Tuning a minibinder against a DUF3237 protein from Myxococcia

The target is a DUF3237 domain-containing protein from Myxococcia, and the sequence here may be just one domain of it. Its site consists of a strand running from Asp37 to Leu42, the loop residues Glu43 and Arg44, and a neighbouring patch where Leu51, Leu112, Phe144 and Met149 lie alongside the acidic Glu113 and Glu147.

Target sequence: MAAGRVGVASLRDSGREEETMEPLELVPLCKAFIQVDQTIALERTPTGSLLIGELVDSVWEGERFSLRQRGRAAGDWLDVAPDGTARVDVRLTLESDEGALVFVQYTGRTNLETGAAYTCPQFRTGASGLEWLNRVQAVAKGHFDAETMTVTYPEIFEMR

Starting binder, 83 residues: MKMIVRFNNKEKEILIELTKDEKRKLIIVDVYFRDKKKNEEKPSKITTFIFDTNDGFDRPLNFVKSIFLKEVLEGMEEEVEEE

Predicted starting complex, target first:
């Protein structure tokens, strides 16, 4: 039996159709850009270093929305291991040209030495026409460019 | 008290300026970048780190240089200046 699906049916199930969920699909949702400014580093905490990055601009664009960061209450909280492995927790608020507001929160893993990021965005909004975002679980692979202090997600996918 | 670490090659220049704020017991690290291909005459600041330590520059510098900017600094020559 070929691998590649969640779960592998055993031969003892041969008397009935294999009951599996449809395979996970990754459907394009948007691309995103995030500008970092200042970072506060708290050294020697009980779990290592905590970095707190200030996010000062962000653009999230897809076929079904175009959003840009509203306000300055936005940050990236990173727990950093000695080898540069970091756990991220990012929070920011986005706004459409029409004034719709969408809160974004994501966690994930990044390696500050390579710039690689693997994250899982979630959305919260009461905006008319965007309620479907409240039910989306997204995943993304991104890159941090230290020369520009930017994070880019070329494609963020919704899980279906 | 300050320390300046400069990285330079044909394409770019990076300055890491570490400043000890004795009153607030912080080390402030300003990072400057110059893209020589774009006719920039001097580096401009791209970010600031604020470290909650006054134990000297070694740990903040090593973090910024060897982890945060590791790939950016590959193949560049390092010069150190202290004040």

All structures and binding effects described here are computed predictions, not laboratory measurements. Target residues are labelled as such, and the rest belong to the binder. At the start, the binder's fourth strand pairs with the target strand through backbone hydrogen bonds from Thr48, Ile50 and the adjoining Asp52, while its helix covers the patch. Each step is made on the running best and compared with it.

The first step is Asp55→Thr + Val64→Leu + Phe68→Ile. Asp55, in a loop, forms a salt bridge with target Arg44. In the helix, Val64 has no steady contact, and Phe68 rests on target Leu112, Phe144 and Met149. The combination is predicted to improve binding and becomes the running best. Thr55 and Ile68 only graze the target and Leu64 stays clear, although Arg59 now lies against target Arg44. With several contacts lost, the interface offers no obvious explanation.

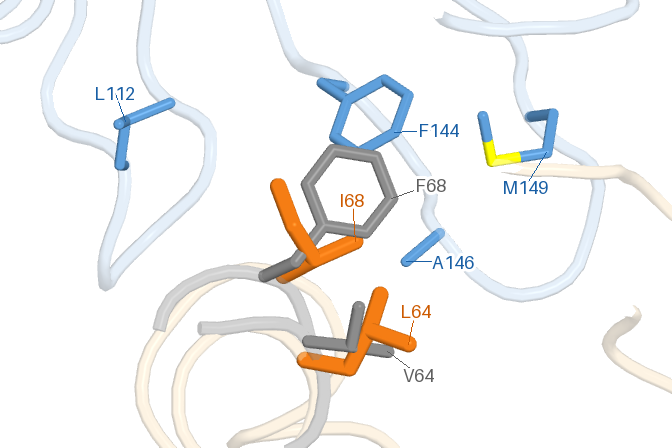
Phe68→Ile and Val64→Leu near target Leu112, Phe144, Ala146 and Met149, with old side chains gray, new ones orange and target residues blue. These views use one predicted model apiece and draw its polar contacts as dashes; a bond that most other predictions lack is treated as absent in the text.

Next comes Arg59→Gly. This helix arginine makes a salt bridge with target Glu43 and lies against target Arg44 despite their like charge. The substitution is predicted to impair binding. The binder shifts to a different pose, with Gly59 just brushing target Phe33 and Thr148. Losing the bridge and adding a flexible residue to the helix could both contribute.

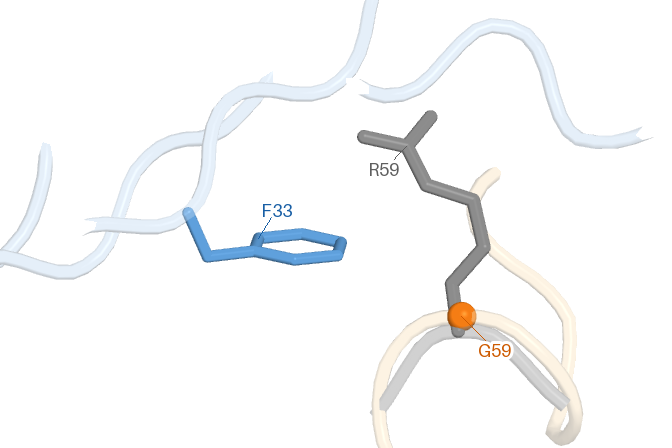
Arg59→Gly near target Phe33, with the old binder laid onto the new pose.

Phe51→Asp + Asp52→Tyr + Ile67→Lys alters three contacting residues. Phe51, on the pairing strand, covers target Ala41 and Glu43, Asp52 hydrogen-bonds to the backbone of both, and Ile67 in the helix touches target Leu112. Predicted binding is severely impaired, and no reliable placement emerges. Two hydrophobic side chains become charged, one of them acidic beside target Glu43, which plausibly hurts, but the blame cannot be divided.

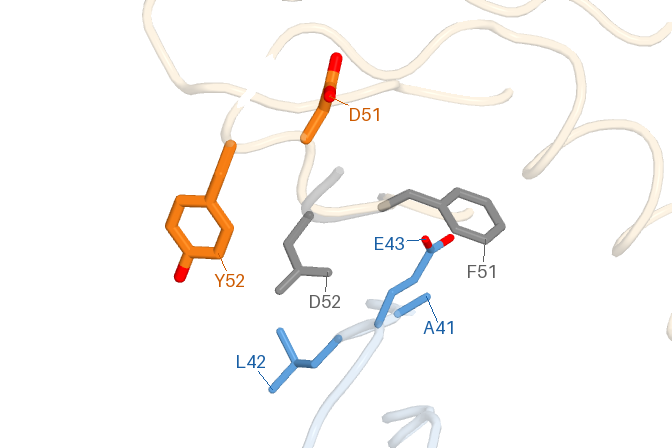
Asp52→Tyr and Phe51→Asp by target Ala41, Leu42 and Glu43, with the variant laid onto the earlier pose.

In Phe49→Ser + Arg59→Trp, the strand residue resting on target Thr39 changes along with the arginine that bridges to target Glu43. The pair is predicted to impair binding sharply, leaving the docking uncertain. Serine offers little hydrophobic surface and tryptophan cannot form a salt bridge, so either could be responsible.

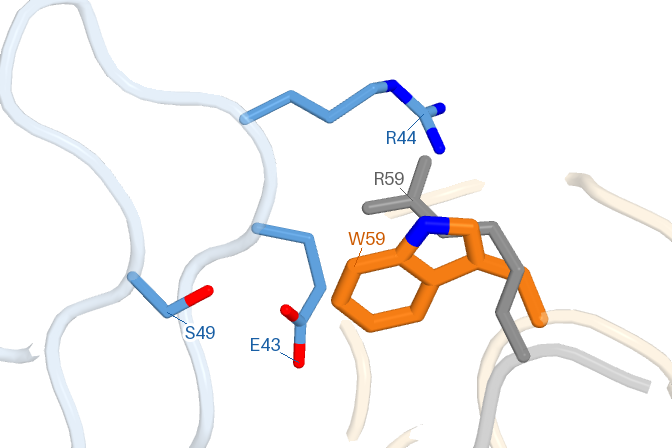
Arg59→Trp near target Glu43, Arg44 and Ser49.

Phe49→Lys + Glu71→Ser changes that same contact with target Thr39, plus a helix residue that skims target Glu113 and Thr114. The prediction is greatly impaired binding, without a dependable pose. Position 49 is the likelier cause, since a flexible, charged chain replaces a flat ring.

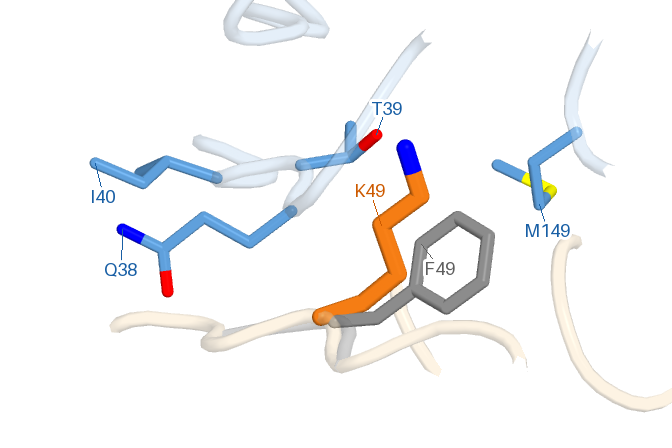
Phe49→Lys by target Gln38, Thr39, Ile40 and Met149, with the variant laid onto the earlier pose.

The next step is Phe49→Leu alone, replacing the ring on target Thr39 with a branched hydrophobic group. This is predicted to impair binding heavily, and the complex cannot be placed with confidence. Greasiness evidently is not enough here. The size and flat shape of phenylalanine probably matter, for the interface or for the binder's own fold.

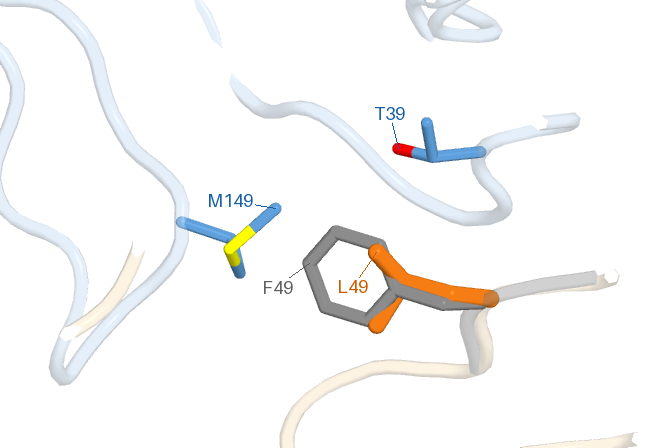
Phe49→Leu beside target Thr39 and Met149.

Thr47→Met sits earlier on the same strand, where threonine hydrogen-bonds to the backbone of target Asp37 and touches target Met149. Binding is predicted to be badly impaired, with no trustworthy docking. Methionine has no hydroxyl to offer that backbone, and its length may crowd the strand pairing.

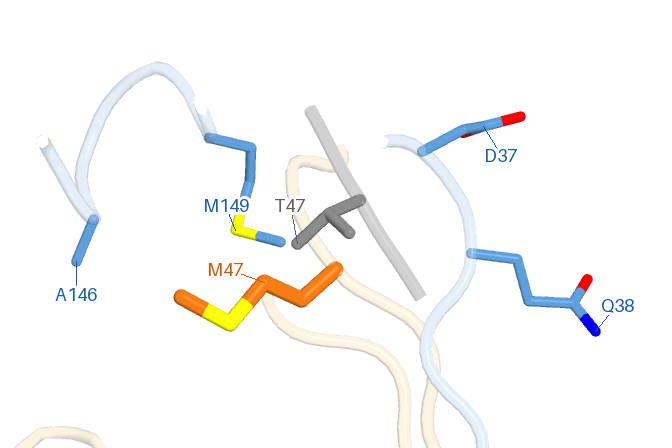
Thr47→Met among target Asp37, Gln38, Ala146 and Met149.

Thr47→Leu puts a different side chain against target Asp37 and Met149. It too is predicted to impair binding drastically and gives no settled pose. Together the two results suggest that extra hydrophobic bulk cannot replace a small, strand-friendly residue able to hydrogen-bond.

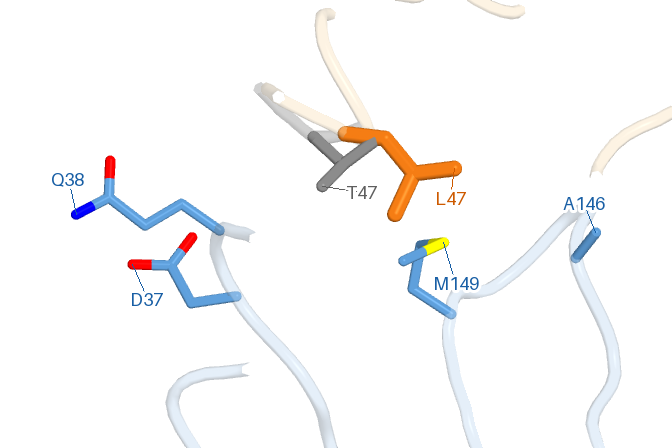
Thr47→Leu by target Asp37, Gln38, Ala146 and Met149, with the variant laid onto the earlier pose.

Then comes Lys12→Arg + Thr48→Ile + Leu69→Lys. Lys12, on the second strand, forms a salt bridge with target Glu147, Thr48 pairs its backbone with target Thr39, and Leu69 in the helix grazes target Ala146. The set is predicted to impair binding strongly, and placement becomes unreliable. Arginine keeps the charge and isoleucine suits a strand, so lysine beside a nonpolar spot is one suspect, though nothing isolates it.

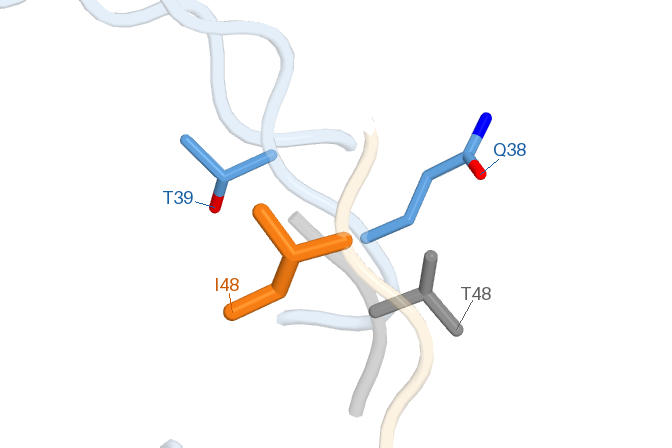
Thr48→Ile by target Gln38 and Thr39, with the variant laid onto the earlier pose.

Phe33→Trp + Thr53→Ile + Leu69→Val involves a third-strand ring lying against target Glu147, a loop residue brushing target Glu43, and the light contact with target Ala146. Predicted binding is far poorer, with no convincing pose. Tryptophan may be too large or valine too short, and valine also suits helices less well.

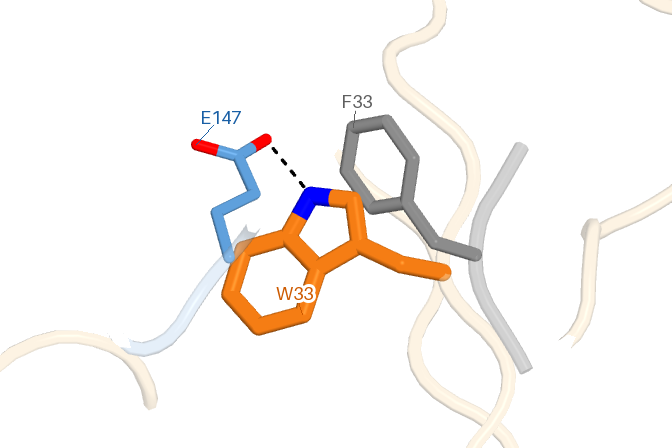
Phe33→Trp next to target Glu147.

Lys12→Arg + Phe51→Met changes the bridge to target Glu147 and the ring over target Ala41 and Glu43. These substitutions are predicted to impair binding severely, and again the docking is unresolved. Both look conservative, yet either the shape of lysine or the rigid ring may be needed. Neither is tried alone.

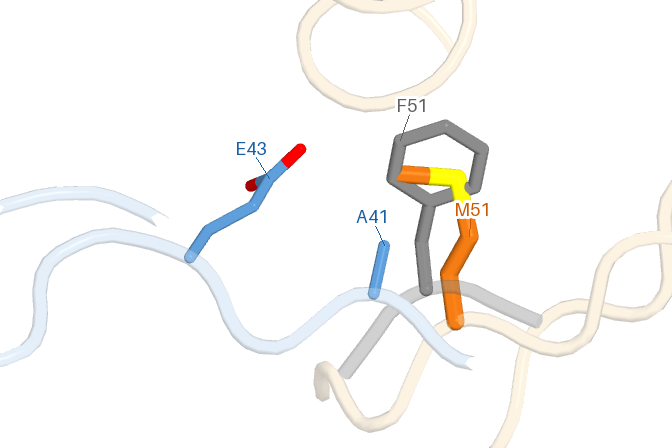
Phe51→Met beside target Ala41 and Glu43.

In Phe33→Tyr + Pro60→Glu + Lys70→Arg, Phe33 starts against target Glu147, while in the helix Pro60 skims target Glu43 and Lys70 bridges to target Glu113. The trio is predicted to impair binding. Tyr33 and Arg70 preserve their predecessors' contacts, but Glu60 presses against target Glu43, and Asp52 now lies close to that charge too. Repulsion among the acids is a reasonable guess.

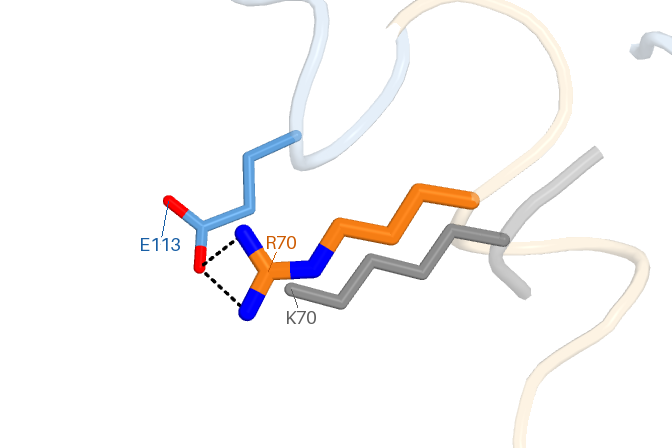
Lys70→Arg next to target Glu113.

Arg59→Thr + Leu64→Val replaces the arginine touching target Glu43 and Arg44 and restores the original, noncontacting valine. The result is a predicted impairment of binding. Neither new residue holds a steady contact, and Asp52 loses its hydrogen bond to the backbone of target Glu43. The long arginine may help hold this end in place, though the reversion could contribute as well.

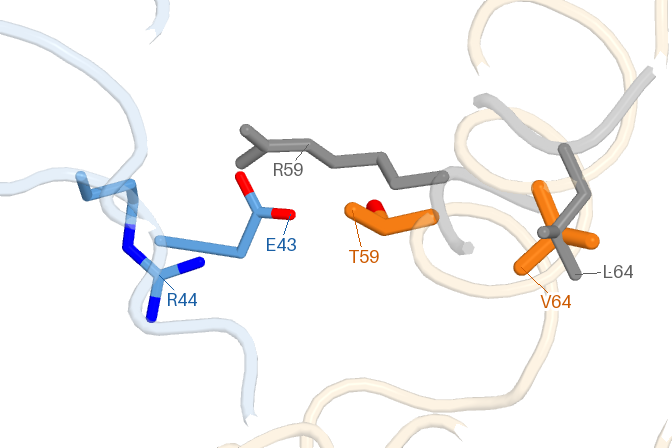
Arg59→Thr and Leu64→Val, shown with target Glu43 and Arg44.

Leu69→Phe changes only the helix residue that grazes target Ala146. It is predicted to improve binding and is carried forward. Phe69 now sits firmly against that alanine, so the larger ring probably fills space that leucine leaves open. This also fits the poor showing of the variants containing lysine or valine here.

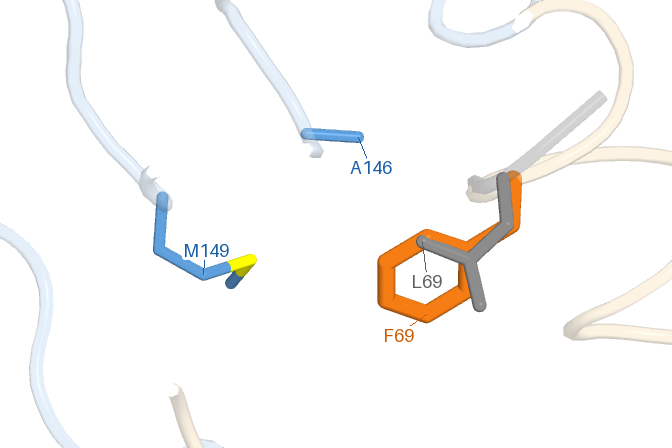
Leu69→Phe beside target Ala146 and Met149.

Ile14→Met + Asn39→Gly + Glu71→Pro follows. Ile14 on the second strand and Asn39 in a loop have no steady target contacts, and Glu71 lightly meets target Glu113 and Thr114. Binding is predicted to improve, making this the running best. Pro71 skims target Leu112 and Glu113, and the other two stay clear. Lys12 settles against target Glu147 and Ile50 regains contact with target Gln38, while Ile67 and Ile68 each lose a contact and Asp35 nears the like charge of target Glu147. Removing an acid beside target Glu113 may help, but no single substitution can be credited.

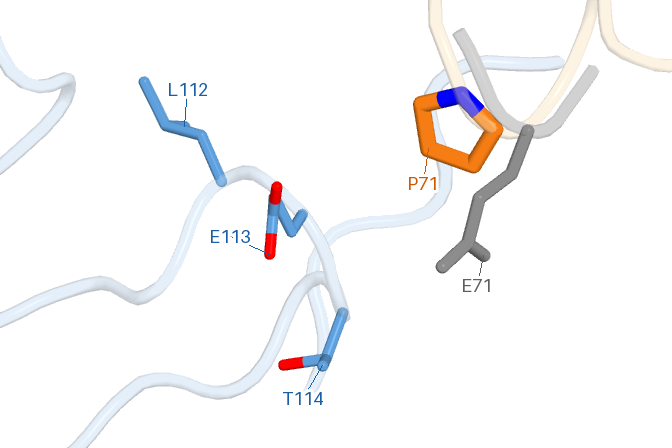
Glu71→Pro near target Leu112, Glu113 and Thr114.

Phe49→Trp + Lys70→His alters the ring on target Thr39 and the salt bridge to target Glu113. This step is predicted to impair binding. Trp49 keeps the threonine contact and reaches target Leu51, but His70 loses hold of the target and Phe63 leaves target Ser49. The pose survives, as it does not with serine, lysine or leucine at 49, suggesting a preference for an aromatic ring. The cost could come from the lost bridge or from tryptophan's bulk.

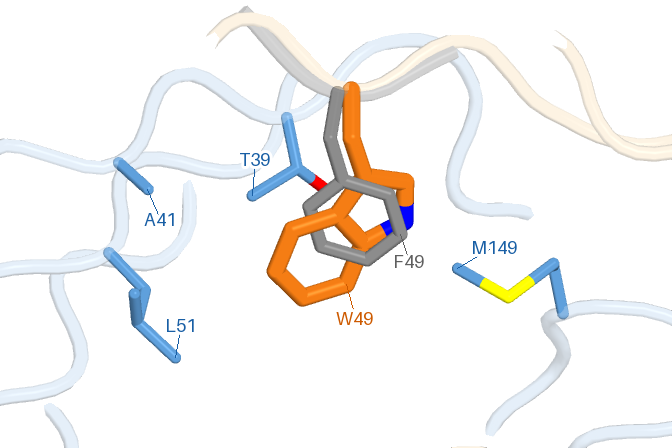
Phe49→Trp among target Thr39, Ala41, Leu51 and Met149.

Leu26→Thr + Glu74→Lys changes a third-strand residue and a loop residue, neither in steady contact with the target. The pair is predicted to improve binding and is kept. The new residues make no steady contacts either, so any explanation is indirect, perhaps a better-behaved fold or less negative charge facing an acidic site.

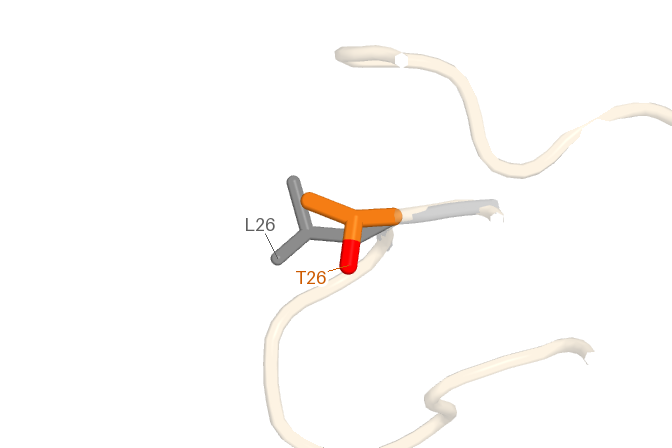
Leu26→Thr, with no target residue close enough to be drawn.

That design is the best overall, with a confidently modelled interface and predicted binding far better than at the start. It carries Ile14→Met + Leu26→Thr + Asn39→Gly + Asp55→Thr + Val64→Leu + Phe68→Ile + Leu69→Phe + Glu71→Pro + Glu74→Lys.

Final binder: MKMIVRFNNKEKEMLIELTKDEKRKTIIVDVYFRDKKKGEEKPSKITTFIFDTNTGFDRPLNFLKSIIFKPVLKGMEEEVEEE

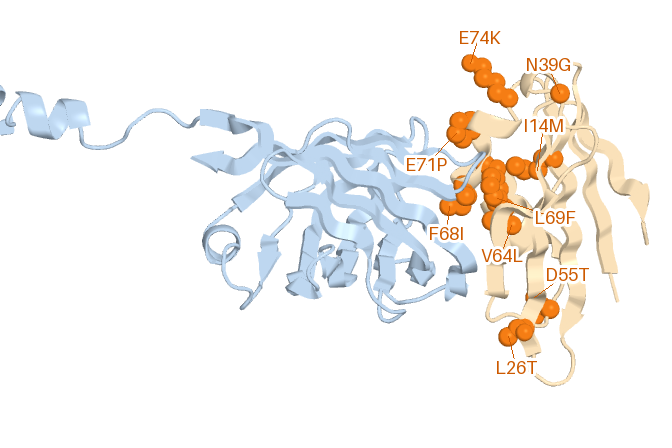
The final complex, with the target pale blue, the binder pale orange and side chains that differ from the start as orange spheres.

For this target, the predictions favor a binder strand paired with target Thr39 and Ala41 through the backbone of positions 48, 50 and 52. The clearest side-chain preferences are threonine at 47, hydrogen-bonding to target Asp37, and phenylalanine at 49, over target Thr39. Keeping Phe51 over target Ala41 and Glu43 is also favored, on evidence from combined substitutions only.

On the helix, they favor an aromatic ring at 69, which finishes against target Ala146 and Met149, and the long arginine at 59, which finishes against target Arg44 without its earlier salt bridge. Hydrophobic Phe63 and Ile67 cover target Leu51 and Leu112, while Lys12 and Lys70 supply positive partners for target Glu147 and Glu113. The things to avoid are bulky hydrophobes at 47, nonaromatic residues at 49 and small residues at 59, and, more tentatively, new acids near target Glu43 or an uncharged residue at 70.